Designing a minibinder against an anti-sigma-factor antagonist

The target was an anti-sigma-factor antagonist from Methanoregulaceae, or possibly one domain of that protein.

Target sequence: MDLPETTFTLTVAKHDTAAILSVKGRIDATTAGEFEGAINSHIGMGERQIILDLSGLAYISSGGLRVLLATAKKLHSNGDRFVLCGLSVEVQKVMNLAGFTTIFSIYATVSDALAAVSSPK

The binding site was mostly helical. It included a nonpolar surface formed by L65, L69, V94, L97, A98, F100 and I103, along with the positively charged R66 and K73 and polar residues such as S62, H76 and T102.

Starting binder sequence: PSIEYLRTLTLDELFALRREEYAIYQGLFSEFASKHRGIRDDTDEVIEQIMRKLKILFDIGAVIKEKLAQ

Here is the predicted structure of the unmutated complex.
């Protein structure tokens, strides 16, 4: 096991005009601030399209959900794209209950998300 | 409401409470969505209100799950 299950990591890969931010571990009260800081850092670099890959995410707290809302507000005001992918069954249930599917574009995989942001519609 | 209080409710009461709280939540969420078409305003307060209601909804769901597991 190269990474502890209780830690948070975020990695970035660029693909054309999109940045893929891949999260691993848990987003809880102790890591939500680091999660927000990492996202905001990449927004500040002028990325027009951000794909948040949550396939490695085991858990997201209410603090993590707050970060998603704040990110959506920030990118929406700039006309930028912010899409999610790879949600676990548990995280998907939370997103559905909260109604986040009405404002977030959520895809099954990174490949699906990349295809979507490559389409002009 | 505290999670201890929620545990004192019946399943029917919990479902009714969730319905009421979700309606309030949807109103806040709609307000948030309408206020983000342009420039920054006091939407951080709306986000805080949204997150407070969402916590209540999550706690209700957790207690329902506890009761159904028995």
């Amino acid at each position: 096991m190269d990474l502890p299950e209780t830690t948070f990591t975020l990695t970035v890969a660029k693909h054309d005009t999109a940045a893929i931010l891949s999260v691993k571990g848990r987003i809880d009260a102790t890591t939500a601030g680091e999660f927000e800081g990492a996202i905001n850092s990449h927004i500040g670099m002028g990325e027009r399209q951000i794909i948040l890959d949550l396939s490695g995410l085991a858990y997201i707290s209410s603090g993590g959900l707050r970060v998603l809302l704040a990110t959506a507000k920030k990118l929406h005001s700039n006309g930028d794209r912010f899409v999610l992918c790879g949600l676990s069954v548990e995280v998907q249930k939370v997103m559905n209950l909260a109604g986040f599917t009405t404002i977030f574009s959520i895809y099954a995989t990174v490949s699906d998300a990349l295809a979507a942001v490559s389409s002009p519609k | 409401p505290s999670i201890e209080y929620l545990r004192t409710l019946t399943l029917d009461e919990l479902f009714a409470l969730r319905r009421e709280e979700y309606a309030i939540y949807q109103g806040l969420f709609s307000e948030f969505a309408s206020k983000h078409r342009g420039i920054r305003d006091d939407t951080d307060e709306v986000i805080e209100q949204i997150m407070r209601k969402l916590k209540i909804l999550f706690d209700i769901g957790a207690v329902i799950k506890e009761k159904l597991a028995q």

This 70-residue minibinder met the target mainly through its second and third helices and the loop between them. In each round, a script made a substitution in the parent sequence, meaning the best design up to that point. All structures and outcomes were model predictions, and experiments might show something different.

1. M51E replaced a methionine in binder helix 3 that lay against target S62, L65 and R66. The variant came out far ahead in the prediction and became the parent sequence. The glutamate touched target S62, G63 and R66, taking over a salt bridge to R66 from binder E48. Elsewhere, binder Y22 gained a hydrogen bond to the target L97 backbone, binder I47 reached R66, and binder L54 shifted from target A98 to S62. Methionine may have fitted this polar spot poorly, so its removal could have mattered as much as the new charge.

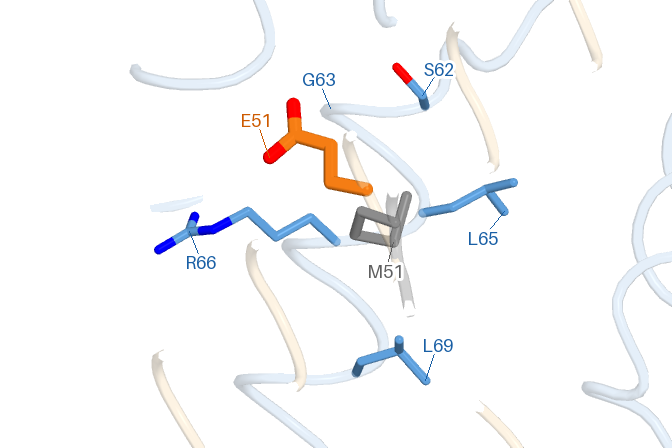
M51E is shown with the old side chain in gray, the new one in orange, and target S62, G63, L65, R66 and L69 in blue. Here and below, any dashes link polar atoms that lie close in one sampled model; the discussion ignores those that don't recur across predictions.

2. F29Y added a hydroxyl to a ring in binder helix 2 that rested on target G99, F100 and I103. It ranked far worse than the parent sequence and was dropped. The tyrosine kept those contacts and formed hydrogen bonds to target T102 and the G99 backbone. Burying a hydroxyl requires room and strips it of water, and the new bonds probably did not repay that cost.

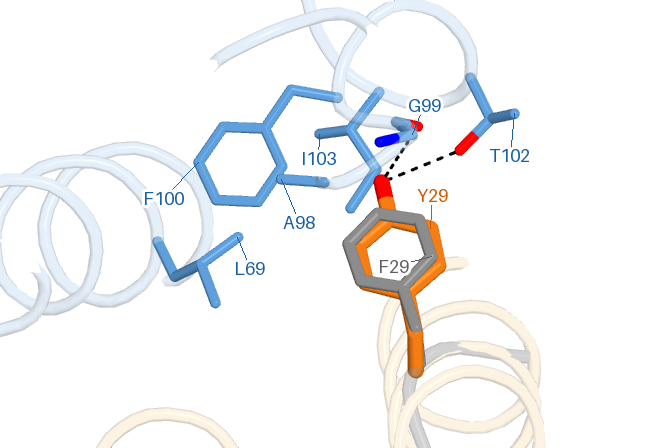
F29Y is shown beside target G99, F100, T102 and I103.

3. E51A shortened the binder glutamate that touched target S62 and G63 and paired with R66. The two designs ranked about the same, and E51 was retained. Alanine touched only R66, but binder E48 recovered its salt bridge to that arginine. Binder I47 also moved from R66 to target K73, which lost its contacts with binder T43. This suggested that the earlier gain owed much to removing methionine, or that either glutamate could serve as the partner for R66.

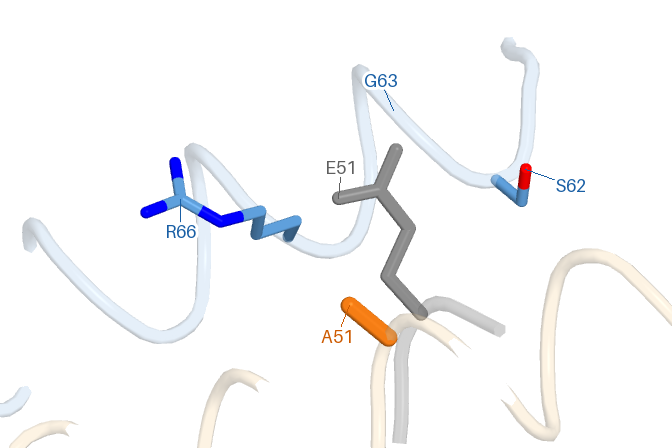
E51A is shown with target S62, G63 and R66.

4. F29H put a histidine in place of the binder phenylalanine that sat on target G99, F100 and I103. The variant scored far below the parent sequence, so F29 stayed. It could not be placed reliably on the target, leaving no new contacts to interpret. A smaller, more polar ring was presumably a poor match for this nonpolar patch.

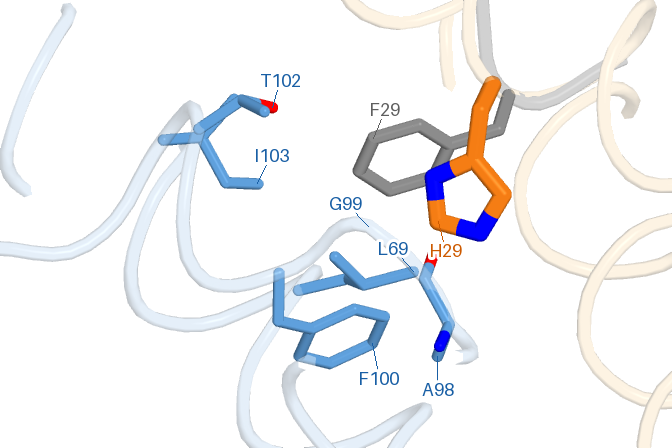
F29H is overlaid on the earlier design's pose, near target G99, F100 and I103.

5. H36F changed a histidine in binder helix 2 that touched target A72 and H76 and made a backbone hydrogen bond to H76. This substitution ranked better and joined M51E in the parent sequence. Phenylalanine preserved those interactions while also reaching target K73 and I103. Its nonpolar ring likely suited the isoleucine and the hydrocarbon stretch of the lysine better than histidine had.

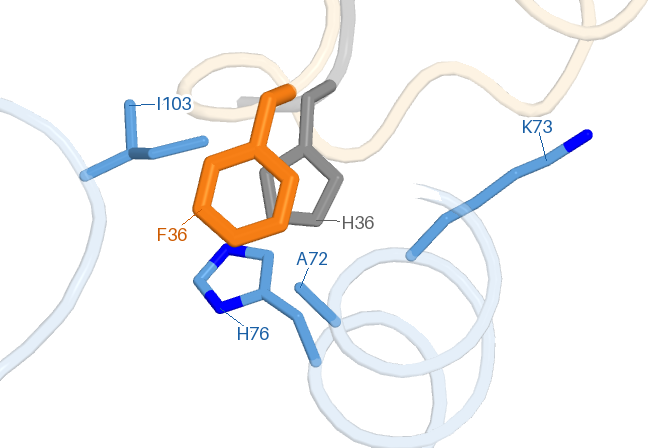
H36F is shown among target A72, K73, H76 and I103.

6. D41N removed the charge from a binder loop residue that made a backbone hydrogen bond to target K73. The prediction was essentially unchanged, and the parent sequence kept D41. Asparagine made the same bond, consistent with an interaction that depended on the main chain and had little need for the negative charge.

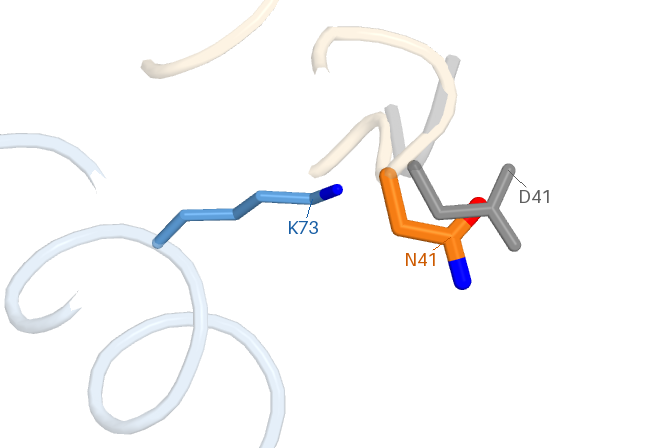
D41N is shown next to target K73.

7. F58V exchanged a ring in binder helix 3, which contacted target S61, L65 and V94, for a short branched side chain. The variant came out far behind in the prediction and was set aside. Valine only grazed target Y59. Although still hydrophobic, it was apparently too short to reach the surface that phenylalanine had covered.

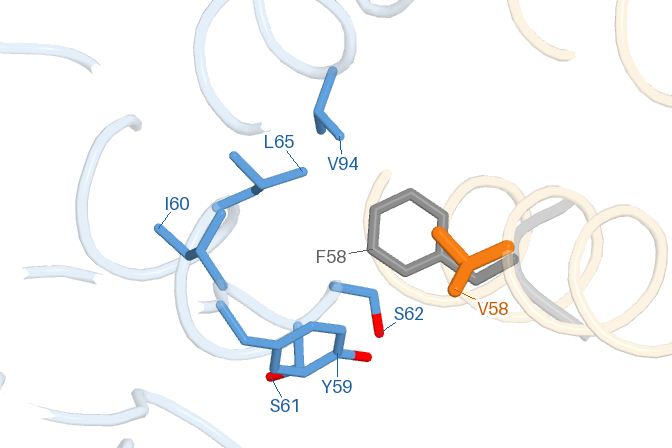
F58V is shown with target Y59, S61, L65 and V94.

8. F29Q placed a flexible amide where the binder's ring met target G99, F100 and I103. It ranked far worse and was not kept. Glutamine formed hydrogen bonds to the backbone of target A98 and G99 but gave up the ring's packing. Binder F58 gained a contact with target S62, while binder I39 lost one with target S77. Polar bonds again seemed a poor trade for a well-fitted nonpolar ring.

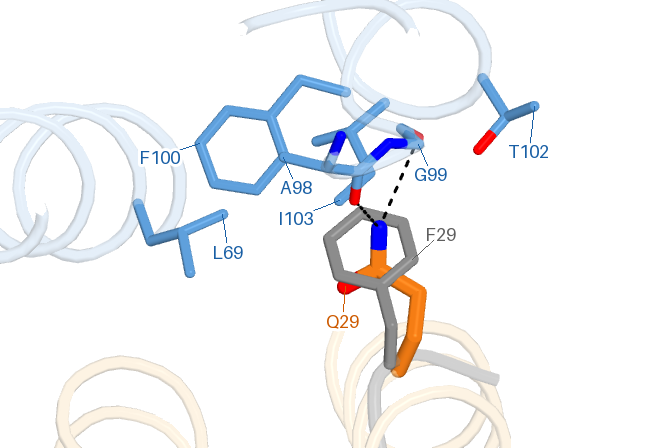
F29Q is shown near target A98, G99, F100 and I103.

9. F29Y was tried again, now in the parent sequence carrying F36, where binder F29 still lay on target G99, F100 and I103. The result fell far behind in the prediction and was discarded. As before, tyrosine kept the packing and bonded to target T102 and the G99 backbone. This time binder I39 also left target S77, and binder D41 lost its bond to target K73. The repeated outcome pointed to the hydroxyl itself as the likely problem.

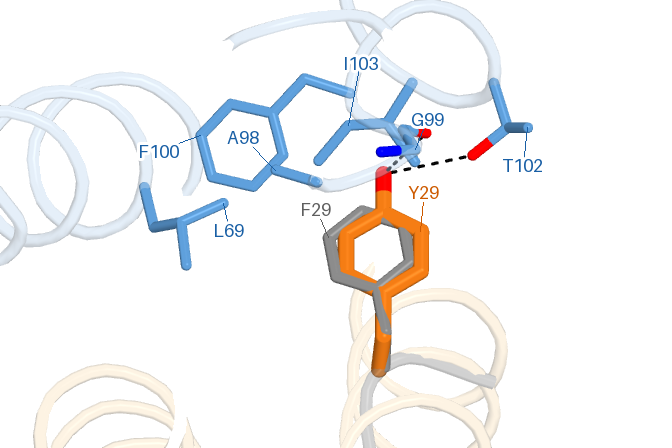
F29Y is shown with target L69, G99, F100, T102 and I103.

10. F36W enlarged the binder ring that touched target A72, K73, H76 and I103. Tryptophan scored below phenylalanine, which remained in place. It had the same partners and the same backbone bond to H76, but the bond between binder D41 and target K73 disappeared. The extra bulk may have disturbed the neighboring loop without reaching anything new.

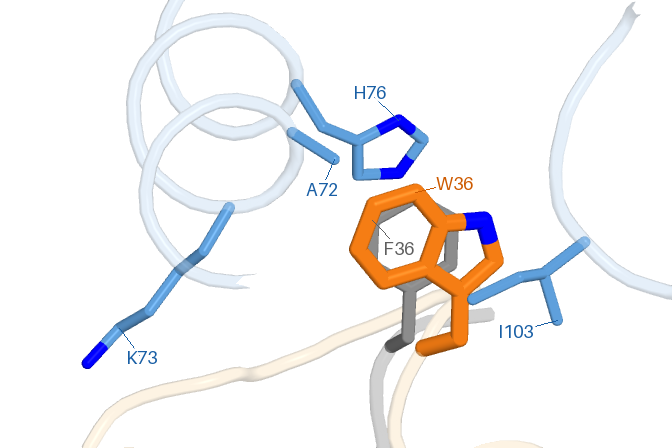
F36W is shown beside target A72, K73, H76 and I103.

11. F32Y added a hydroxyl to a phenylalanine in binder helix 2 that leaned on target L69 and I103. The variant ranked worse and was not carried forward. Tyrosine held those contacts and bonded to the L69 backbone, but binder F36 lost target I103 and binder I39 lost target S77. Making room for the hydroxyl probably loosened the packing nearby.

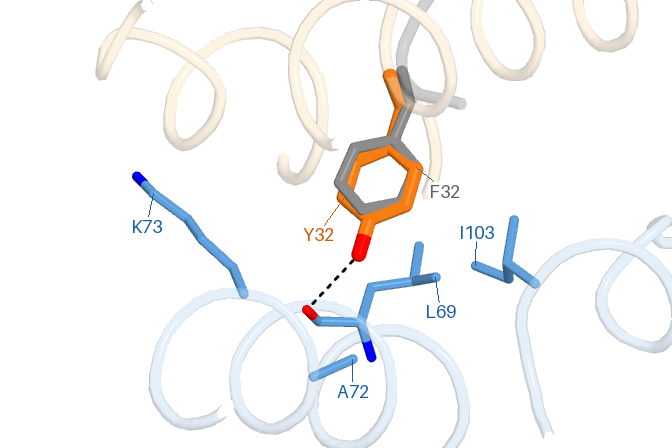
F32Y is shown with target L69, A72, K73 and I103.

12. F58I substituted isoleucine for the binder ring lying against target S61, L65 and V94. It came out behind in the prediction, so F58 stayed. Isoleucine contacted only target S62. Binder L54 moved from S62 to target A98, binder Y22 gained packing against target L97, and binder F36 lost target I103. Like valine, isoleucine seemed to lack the ring's reach, though its extra carbon may have softened the loss.

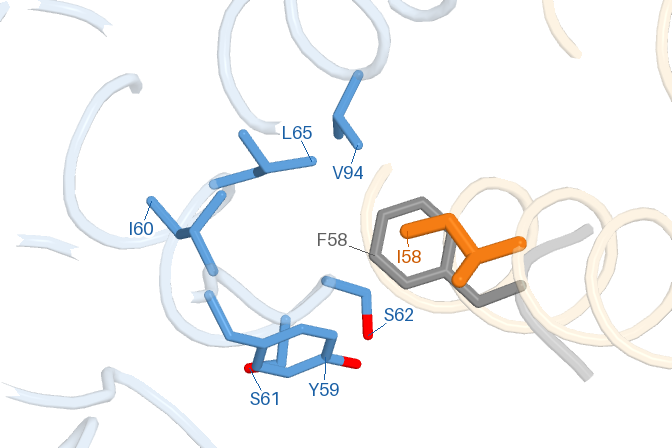
F58I is shown near target S61, S62, L65 and V94.

13. L54I moved the branch point of a side chain in binder helix 3 that touched target S62 and L65. The variant scored far below the parent sequence and was dropped. Isoleucine touched the same residues, and the only interaction lost was the bond from binder D41 to target K73. The contacts did not explain so large an effect. Branching next to the backbone may have fitted poorly or made the helix less favorable.

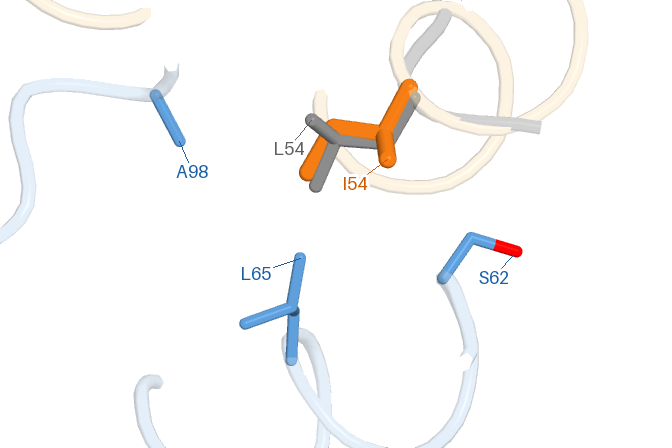
L54I is shown with target S62, L65 and A98.

14. I47D introduced a negative charge in binder helix 3, where isoleucine rested on target R66 and L69. It ranked worse, leaving the parent sequence unchanged. Aspartate formed a salt bridge with target K73 but gave up the original packing, and binder D41 and T43 each lost an interaction with that lysine. Among other shifts, binder F32 lost target I103. The charge pair likely came at the expense of nonpolar contact and the loop's hold on K73.

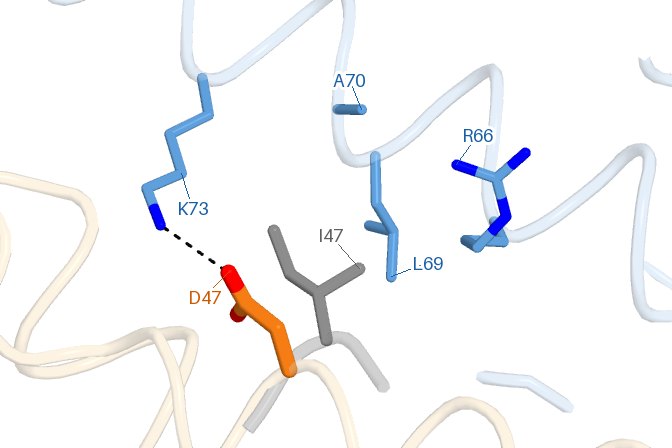
I47D is shown among target R66, L69, A70 and K73.

15. R37Y replaced an arginine in binder helix 2 that only brushed target T102 and I103. The prediction put the variant behind, and R37 was kept. Tyrosine bonded to the T102 backbone and lay against I103, while binder I39 lost target S77 and binder D41 lost its bond to target K73. The local gains may have been outweighed by poorer seating of the loop.

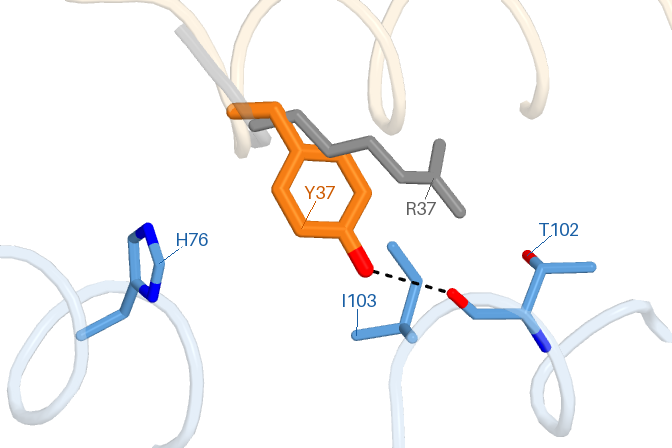
R37Y is shown beside target H76, T102 and I103.

16. F29D put a short acidic side chain where the binder phenylalanine covered target G99, F100 and I103. This design ranked far worse and was set aside. The prediction gave no dependable arrangement of the complex. Losing the ring while bringing a charge to a nonpolar surface was a plausible cause, in keeping with the other polar replacements here.

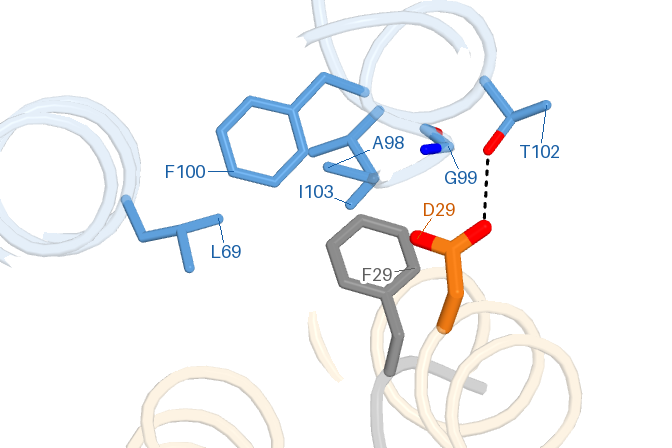
F29D is overlaid on the earlier design's pose, with target G99, F100 and I103.

17. I39K placed a lysine in the binder loop, where isoleucine touched target S77. The variant scored above the parent sequence and replaced it. The lysine lay against target H76 instead, with no salt bridge appearing. A flexible, charged side chain may have suited this edge of the interface, offering its hydrocarbon portion to the histidine while its tip stayed in water.

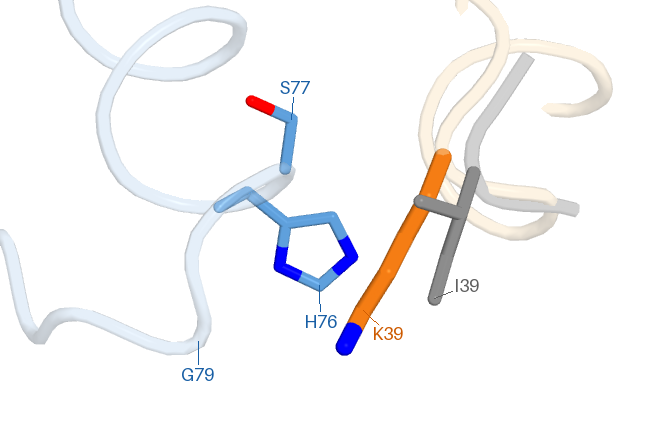
I39K is shown with target H76, S77 and G79.

18. I47Y brought a large aromatic side chain to the binder position that contacted target R66 and L69. It came out behind in the prediction, and I47 remained. Tyrosine kept both partners and extended to target A70 and K73, while binder F32 gained K73 and binder F58 gained target S62. However, binder D41 and T43 each lost an interaction with K73, and binder I50 lost L69. The ring probably won its wider coverage by displacing its neighbors.

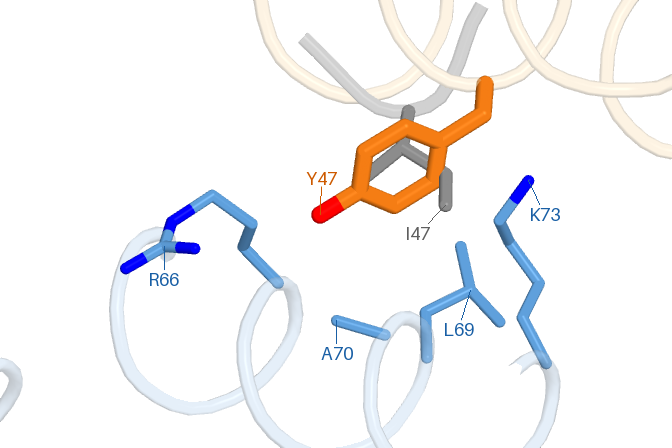
I47Y is shown near target R66, L69, A70 and K73.

The best design was M51E/H36F/I39K, from round 17. It ranked far better than the starting binder, and its interface was predicted with confidence.

Final binder sequence: PSIEYLRTLTLDELFALRREEYAIYQGLFSEFASKFRGKRDDTDEVIEQIERKLKILFDIGAVIKEKLAQ

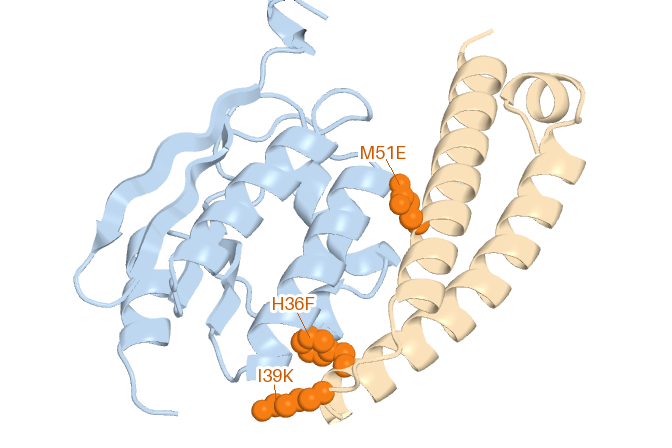
The whole final complex is shown with the target in pale blue, the binder in pale orange, and the M51E/H36F/I39K side chains as orange spheres.

Against this target, the predictions favored a closely fitted nonpolar core. Phenylalanine was preferred at binder position 29 over target G99, F100 and I103, at 32 against L69 and I103, at 36 beside A72, K73, H76 and I103, and at 58 against S61, L65 and V94. Binder position 54 favored leucine over isoleucine next to target S62 and L65, while position 47 favored isoleucine against target R66 and L69.

Around that core, the predictions favored glutamate or alanine over methionine at binder position 51, with an acidic residue available to pair with target R66, and lysine over isoleucine at binder position 39. Binder D41, T43 and D44 surrounded target K73, and position 41 accepted asparagine as well. Binder Y22, Y25 and R37 bonded to the target backbone in the final model, although the two tyrosines were never varied.

The changes to avoid, judging by the predictions, were polar groups at binder positions 29 and 32, smaller side chains at 58, branching next to the backbone at 54, tryptophan at 36, tyrosine at 37, and aspartate or tyrosine at 47. An added hydrogen bond or salt bridge was not enough to favor a design, and it appeared to matter less than preserving the fit of the nonpolar side chains and their neighbors.